# A nanobody against a Bacteroidota response regulator domain

Target, a response regulatory domain-containing protein from Bacteroidota: MKKILIVDDEPNIVMSLEYTFKKNNFEVFIARDGQEALDILKNQLPDIIILDVMMPMVDGYSTLEQIKQEPRLENCKVIFLSAKNKEKDIEKGLSLGANLYITKPFSLKKLVEQAQELLN

Starting nanobody: EVQLVESGGGLVQPGGSLRLSCAASGRLYGVISAGWYRQAPGKGRELVAGIDLRKGEIGYADSVKGRFTISRDNAKNTLYLQMNSLRPEDTAVYYCAFLTGLGNTGFGIYAMYWGQGTLVTVSS

Computed backbone of the complex, before any changes:
Amino acid sequence: MKKILIVDDEPNIVMSLEYTFKKNNFEVFIARDGQEALDILKNQLPDIIILDVMMPMVDGYSTLEQIKQEPRLENCKVIFLSAKNKEKDIEKGLSLGANLYITKPFSLKKLVEQAQELLN
Amino acid sequence: EVQLVESGGGLVQPGGSLRLSCAASGRLYGVISAGWYRQAPGKGRELVAGIDLRKGEIGYADSVKGRFTISRDNAKNTLYLQMNSLRPEDTAVYYCAFLTGLGNTGFGIYAMYWGQGTLVTVSS
Repeated sequence: MKKILIVDDEPNIVMSLEYTFKKNNFEVFIARDGQEALDILKNQLPDIIILDVMMPMVDGYSTLEQIKQEPRLENCKVIFLSAKNKEKDIEKGLSLGANLYITKPFSLKKLVEQAQELLN
Repeated sequence: EVQLVESGGGLVQPGGSLRLSCAASGRLYGVISAGWYRQAPGKGRELVAGIDLRKGEIGYADSVKGRFTISRDNAKNTLYLQMNSLRPEDTAVYYCAFLTGLGNTGFGIYAMYWGQGTLVTVSS
């Protein structure tokens, strides 16, 4: 069973992602900010992380930078999911090591398809 | 799977020149832009030069303006970086990268394809 960590502070997005990924046979972990995500990652090794950029306290870019400093997380796939849609924002996220950058609004169907493709 | 291979790195004296090449071994679909990034030891990756492949607009980091020139050969699917007047602070591993868009349904999905890197050392 594949593991996914969803990091987003918007309750409706988290609920939709959790429901959809559980339906697709993922074990789902949820963090509401970057610090909660890093705390979960101390004890869990997800196959994929959905990471919002715009979060209070520790944003998604800073969270990814910290994730990439951890050798044991080197195989984790990372998808940014973000309202920041300028090319500079997209390039920044991808240059930090994210595998995909998906802008909001987004298709749940396409996101799940892309997540599964990254893990194949 | 597409492979990007950089070449042209090496050891050069301050004031010298190098030309980097980046060849793609397969087809890249949905290419939006291409560029060169560099990473010095202990530092993050920074964009050095980029080209918007749809509009042809070119941009450079302030630290390399007037010294570096990015170019592309569409027929060979090859990206180049001409580096002149090299300085010790240009020492880094240089990566080529292509930004691609995967969605055409009104929702944007983006990925970056990276090369393996080529080392440039500028030293006396």

The site comprised a target helix bearing E87, I90, E91, L94 and S95, loop residue N99, the strand from L100 to T103, and K110 and Q114 on another helix. The binder's CDR3 lay along the strand, pairing backbones through G108 and Y110, while framework residues Y37 and W114 rested on target S95.

All structures and outcomes here came from computational prediction, and real binding may differ. Each candidate was compared with its parent, the best design up to that point. Residues are numbered sequentially along each chain, without an antibody scheme.

## L99F/F107D

In CDR3, L99 lay against target E87, and F107 against target P105. The candidate ranked higher and became the parent. F99 reached target I90, E91 and L94, and D107 formed a salt bridge with target K110. Binder R54 also paired with E87, which lost its hydrogen bond to binder S33. Broader helix coverage and complementary charge could each have helped.

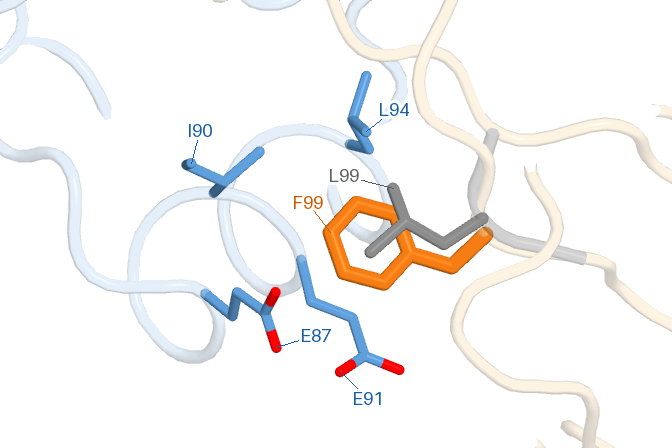
L99F beside target E87, I90, E91 and L94, with the old side chain gray, the new one orange and target residues blue. These views use one predicted model apiece and draw its polar contacts as dashes; the text goes by what most predictions agree on, which may be fewer bonds.

## I32L/D107K

I32 in CDR1 grazed target E87, and D107 held the salt bridge to target K110. Predicted affinity decreased. L32 remained marginal, while K107 found no stable partner. Replacing an attractive charge pair with neighboring lysines was the likelier cause.

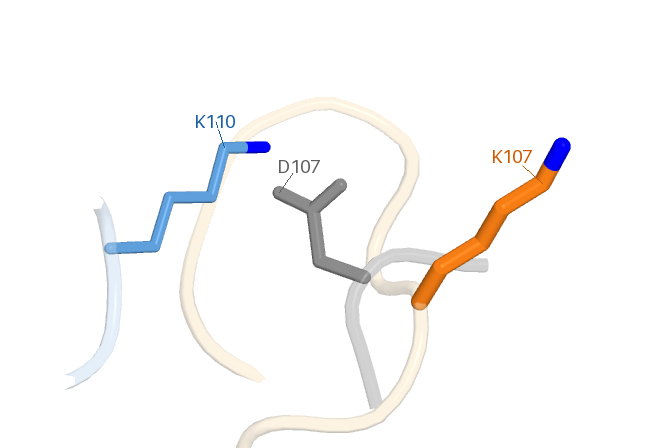
D107K and target K110.

## I32L/A111P

Both original residues made only glancing contact, I32 with target E87 and CDR3's A111 with target L94, N99 and L100. This candidate ranked far lower, and the model could not place it reliably. Proline restricts the backbone and lacks an amide hydrogen, so it may have distorted the adjacent strand pairing.

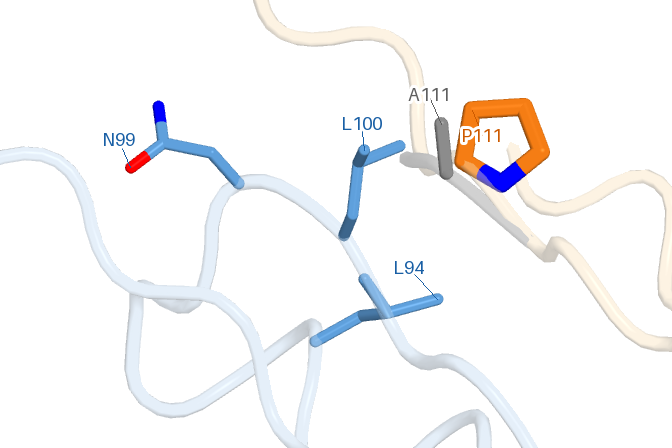
A111P with target L94, N99 and L100.

## A111V/M112L

A111 sat at the edge of the target's loop and strand, and its neighbor M112 covered target L94 and S95. The ranking was essentially unchanged, and the parent stayed. V111 met target L100, and L112 kept the methionine's partners. Binder Y37 replaced S33 in hydrogen bonding to target E91, while binder I109 left target Q114. Gains and losses may have canceled.

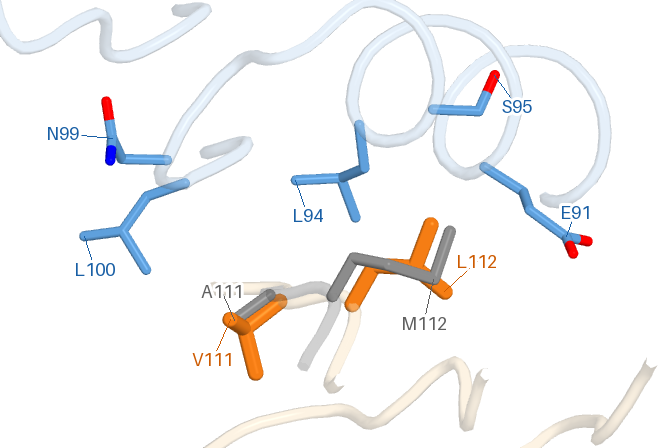
A111V/M112L with target E91, L94, S95, N99 and L100.

## G108T/Y110T

G108 and Y110 made backbone hydrogen bonds to target T103 and Y101, respectively, and the binder's tyrosine also lay on target I90. Predicted affinity decreased sharply, with no dependable pose. Threonine could have constrained the backbone at 108 or left the helix uncovered at 110.

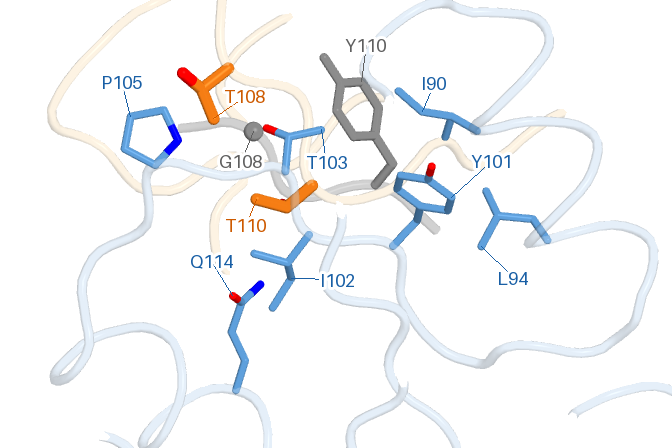
G108T/Y110T with target I90, L94, Y101, I102, T103, P105 and Q114.

## Y110S/A111F

Y110 bridged the target's strand and I90, whereas A111 only brushed the surface. The pair ranked lower. S110 preserved the backbone bond but no longer reached I90, F111 touched target L100, and binder S33 lost its bond to target E91. The added ring apparently could not make up for the one removed.

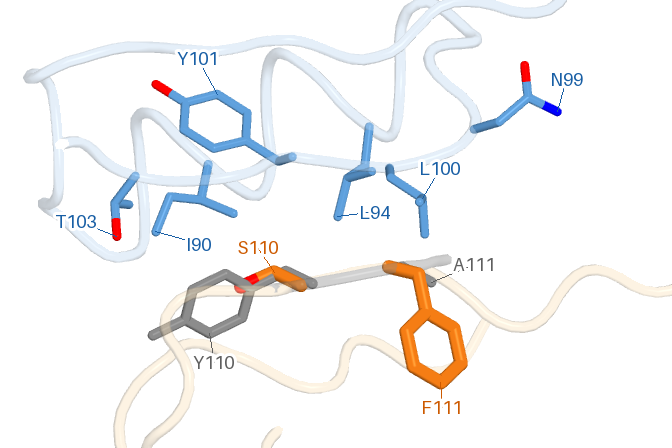
Y110S/A111F with target I90, L94, N99, L100, Y101 and T103.

## G108N/M112Y

G108 paired with the backbone of target T103, and M112 rested on target L94 and S95. The candidate ranked far below the parent, and its placement was uncertain. Both changes added bulk, so crowding at either position was plausible.

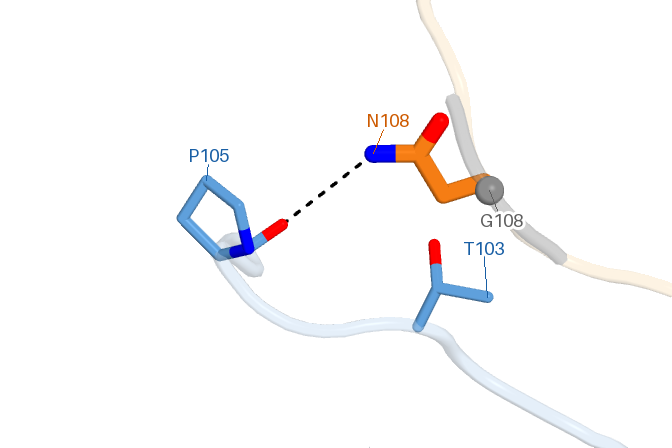
G108N near target T103 and P105.

## S33T/M112L

S33 in CDR1 hydrogen bonded to target E91, on the same helix that M112 contacted. Predicted affinity decreased. T33 kept the bond and L112 still touched target L94 and S95, so the contacts offered no explanation.

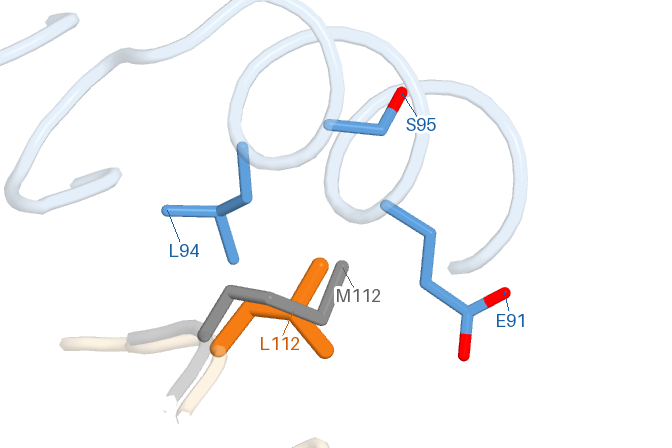
M112L with target E91, L94 and S95.

## I32L/M112L

Leucine replaced both I32, at the fringe of target E87, and M112, over target L94 and S95. The result ranked lower. L32 had no lasting contact, and L112 retained its partners. Branched leucine may have fitted the helix less closely than flexible methionine, although neither change was tested alone.

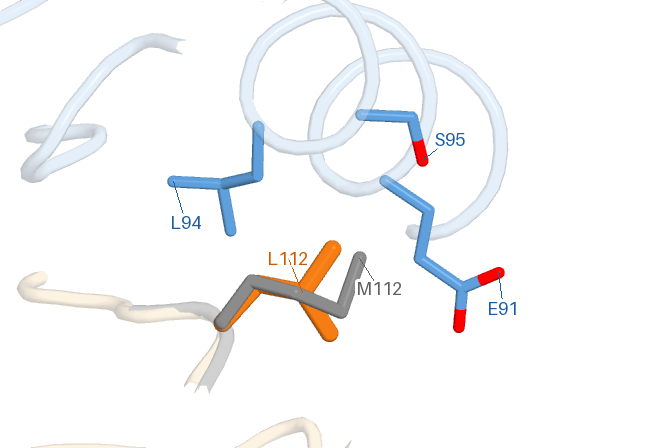
M112L against target E91, L94 and S95.

## S33T/A111T

S33 supplied a hydroxyl to target E91, and A111 lay loosely beside target L94, N99 and L100. Predicted affinity increased, and both changes were carried forward. T33 kept the hydrogen bond and also packed against E91, while T111 bonded to the backbone of target N99. Because S33T had previously appeared in a lower-ranked pair, the new bond from 111 was an appealing but unproven explanation.

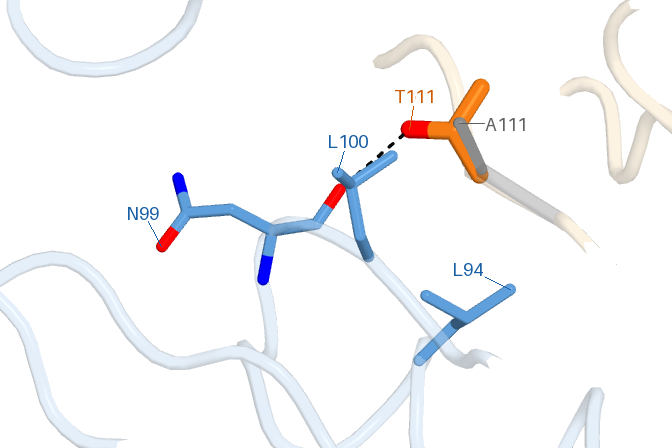
A111T with target L94, N99 and L100.

## F99L/G108D

F99 now spanned target E87, I90, E91 and L94, and G108 bonded to target T103. This combination ranked much lower. L99 touched only E91. D108 kept the backbone pairing, but binder D107 lost its salt bridge and M112 left target S95, despite new packing by Y110 and M112 elsewhere. Reduced helix coverage and a disturbed loop probably both mattered.

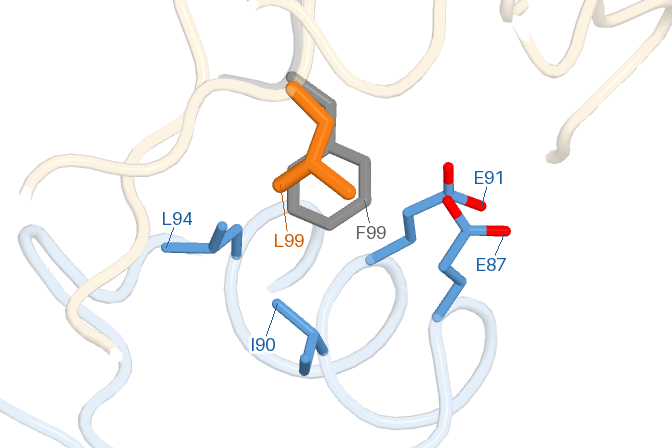
F99L with target E87, I90, E91 and L94.

## I32L/F99L

In this parent I32 packed against target E87, beside the helix surface covered by F99. The candidate ranked lower. L32 merely grazed E87, L99 again reached only target E91, and binder M112 lost target S95. The repeated retreat suggested that leucine was too small to span this surface.

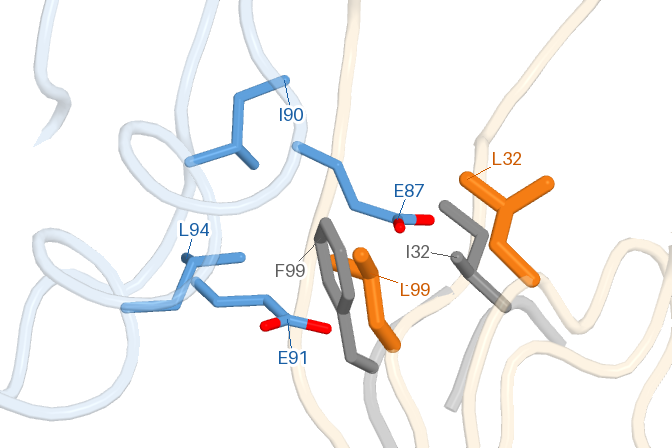
I32L/F99L with target E87, I90, E91 and L94.

## F99L/M112L

Together, F99 and M112 covered the target helix from E87 to S95. Predicted affinity decreased steeply. L112 kept its contacts and binder Y110 gained target T103, but L99 was once more confined to E91. Loss of the aromatic ring was the common thread in these F99L candidates.

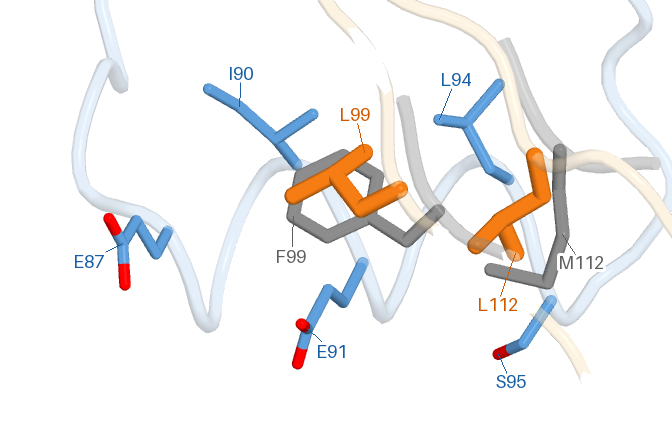
F99L/M112L with target E87, I90, E91, L94 and S95.

## Y29T/G101R

Neither Y29 in CDR1 nor G101 in CDR3 had a persistent target contact. The candidate ranked higher and became the new parent. R101 formed a salt bridge with target E87, joining binder R54, while T29 stayed off the interface. The arginine's long, positive side chain was the likelier contributor, though an indirect effect of T29 remained possible.

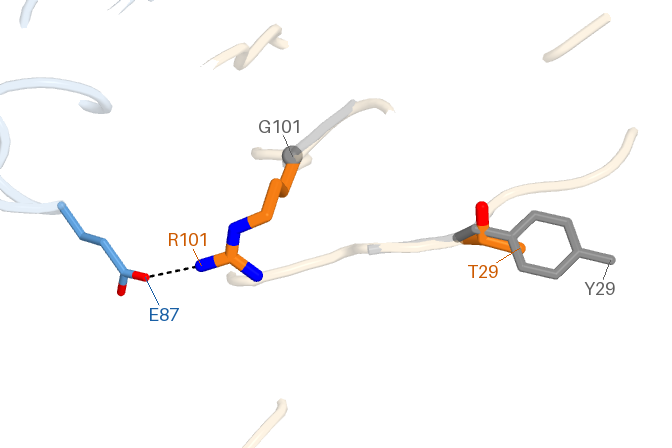
Y29T/G101R and target E87.

## I32R/Y110I

I32 leaned on target E87, and Y110 contacted target I90 and Y101. Predicted affinity decreased greatly. R32 found no stable partner. I110 kept the backbone bond and touched target I90 and L94, but binder R54 lost its salt bridge and F99 withdrew from E87 and I90. Another arginine may have crowded an acid already served by R54 and R101, or isoleucine may have altered the packing around F99.

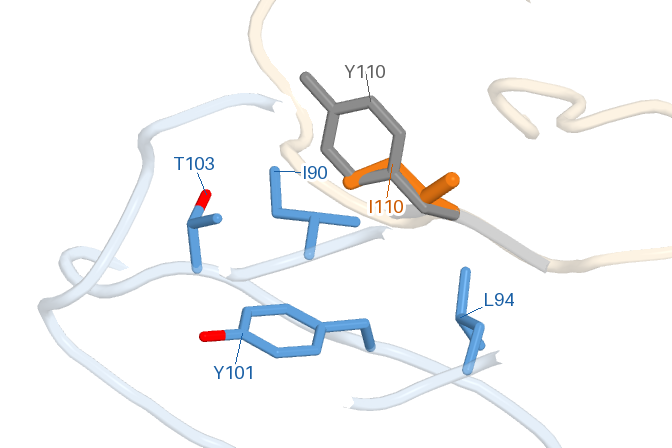
Y110I with target I90, L94, Y101 and T103.

## I32K/M112A

I32 contacted target E87, and M112 spanned target L94 and S95. This candidate ranked below the parent. K32 formed a salt bridge with E87, but R54 lost its own, binder D52 came unfavorably close to that acid, and F99 again left E87 and I90. A112 reached only L94. The lysine seemed to trade one charge pair for another while helix packing thinned.

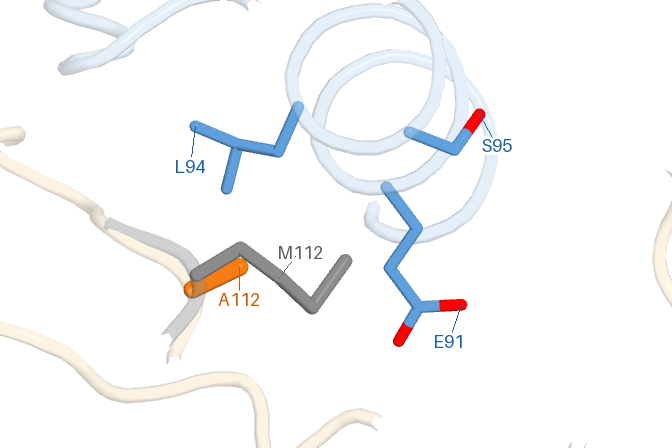
M112A with target E91, L94 and S95.

## Y110E/T111S

Y110 covered target I90 and paired with target Y101, and T111 bonded to the backbone of target N99. The ranking fell far lower, and no trustworthy pose emerged. Serine retained a hydroxyl, so the likelier problem was a carboxylate placed against hydrophobic I90 on an already acidic helix.

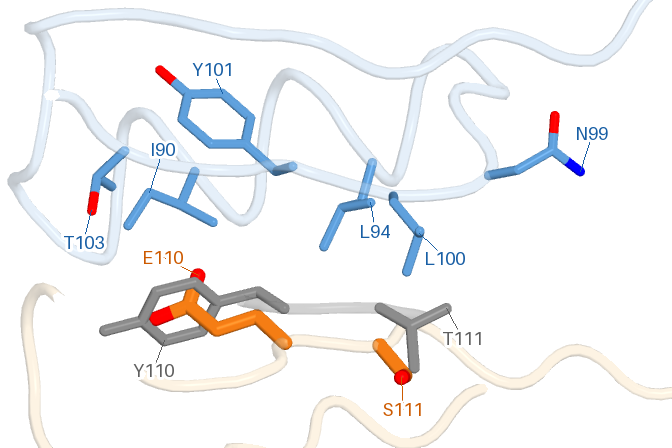
Y110E/T111S laid onto the parent's pose, with target I90, L94, N99, L100, Y101 and T103.

## D107S/Y110Q

D107 paired with target K110, and Y110 contacted target I90 and Y101. Predicted affinity decreased. S107 had no lasting contact, whereas Q110 kept both of the tyrosine's partners. Binder I32 and I109 also lost target E87 and Q114, respectively. Removing the salt bridge probably contributed, and glutamine may have been a poorer substitute than its contacts suggested.

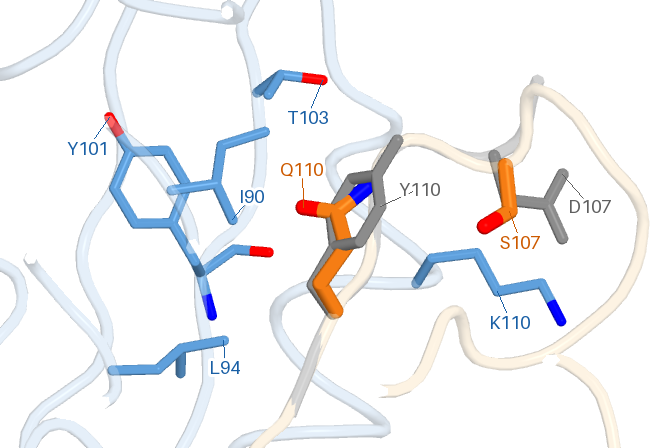
D107S/Y110Q with target I90, L94, Y101, T103 and K110.

## The final design

The best design was the Y29T/G101R candidate, which carried Y29T/S33T/L99F/G101R/F107D/A111T relative to the start. It ranked far higher than the starting nanobody, and its interface was predicted with confidence.

Final nanobody: EVQLVESGGGLVQPGGSLRLSCAASGRLTGVITAGWYRQAPGKGRELVAGIDLRKGEIGYADSVKGRFTISRDNAKNTLYLQMNSLRPEDTAVYYCAFFTRLGNTGDGIYTMYWGQGTLVTVSS

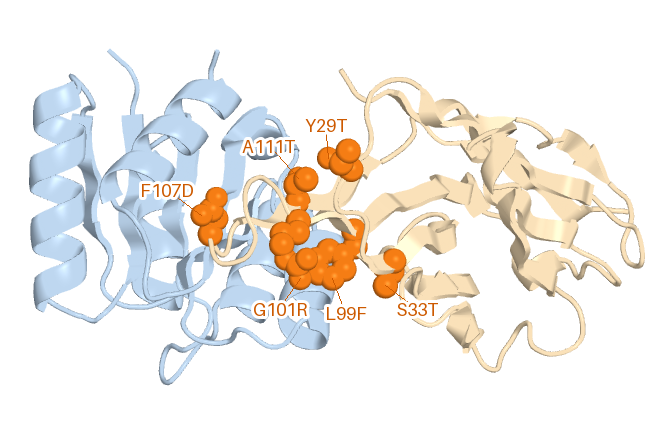
The final complex, with the target pale blue, the binder pale orange and side chains that differ from the start as orange spheres.

## What this target wants

The predictions favored a CDR3 that paired with the target's strand while covering the neighboring helix. Binder G108 and Y110 made the backbone bonds to target T103 and Y101, with I109 packed between them against target I102, K110 and Q114. A small hydroxyl-bearing side chain, threonine, suited position 111 beside target N99.

On the helix, the preferred binder residues were aromatic at 99 and 110, covering target I90 and, through F99, L94. Flexible M112 lay over L94 and S95, supported at S95 by Y37 and W114, and T33 hydrogen bonded to E91. Complementary charges flanked this core, with binder R54 and R101 at target E87 and binder D107 at target K110.

Every candidate that replaced binder I32, F99, D107, G108 or Y110 in a later parent ranked lower, and none that changed M112 improved. The predictions particularly disfavored candidates with a side chain at 108, proline at 111, an acid at 110, leucine in place of F99 or added positive charge at 32. Because all changes came in pairs, these single-position preferences remain inferences.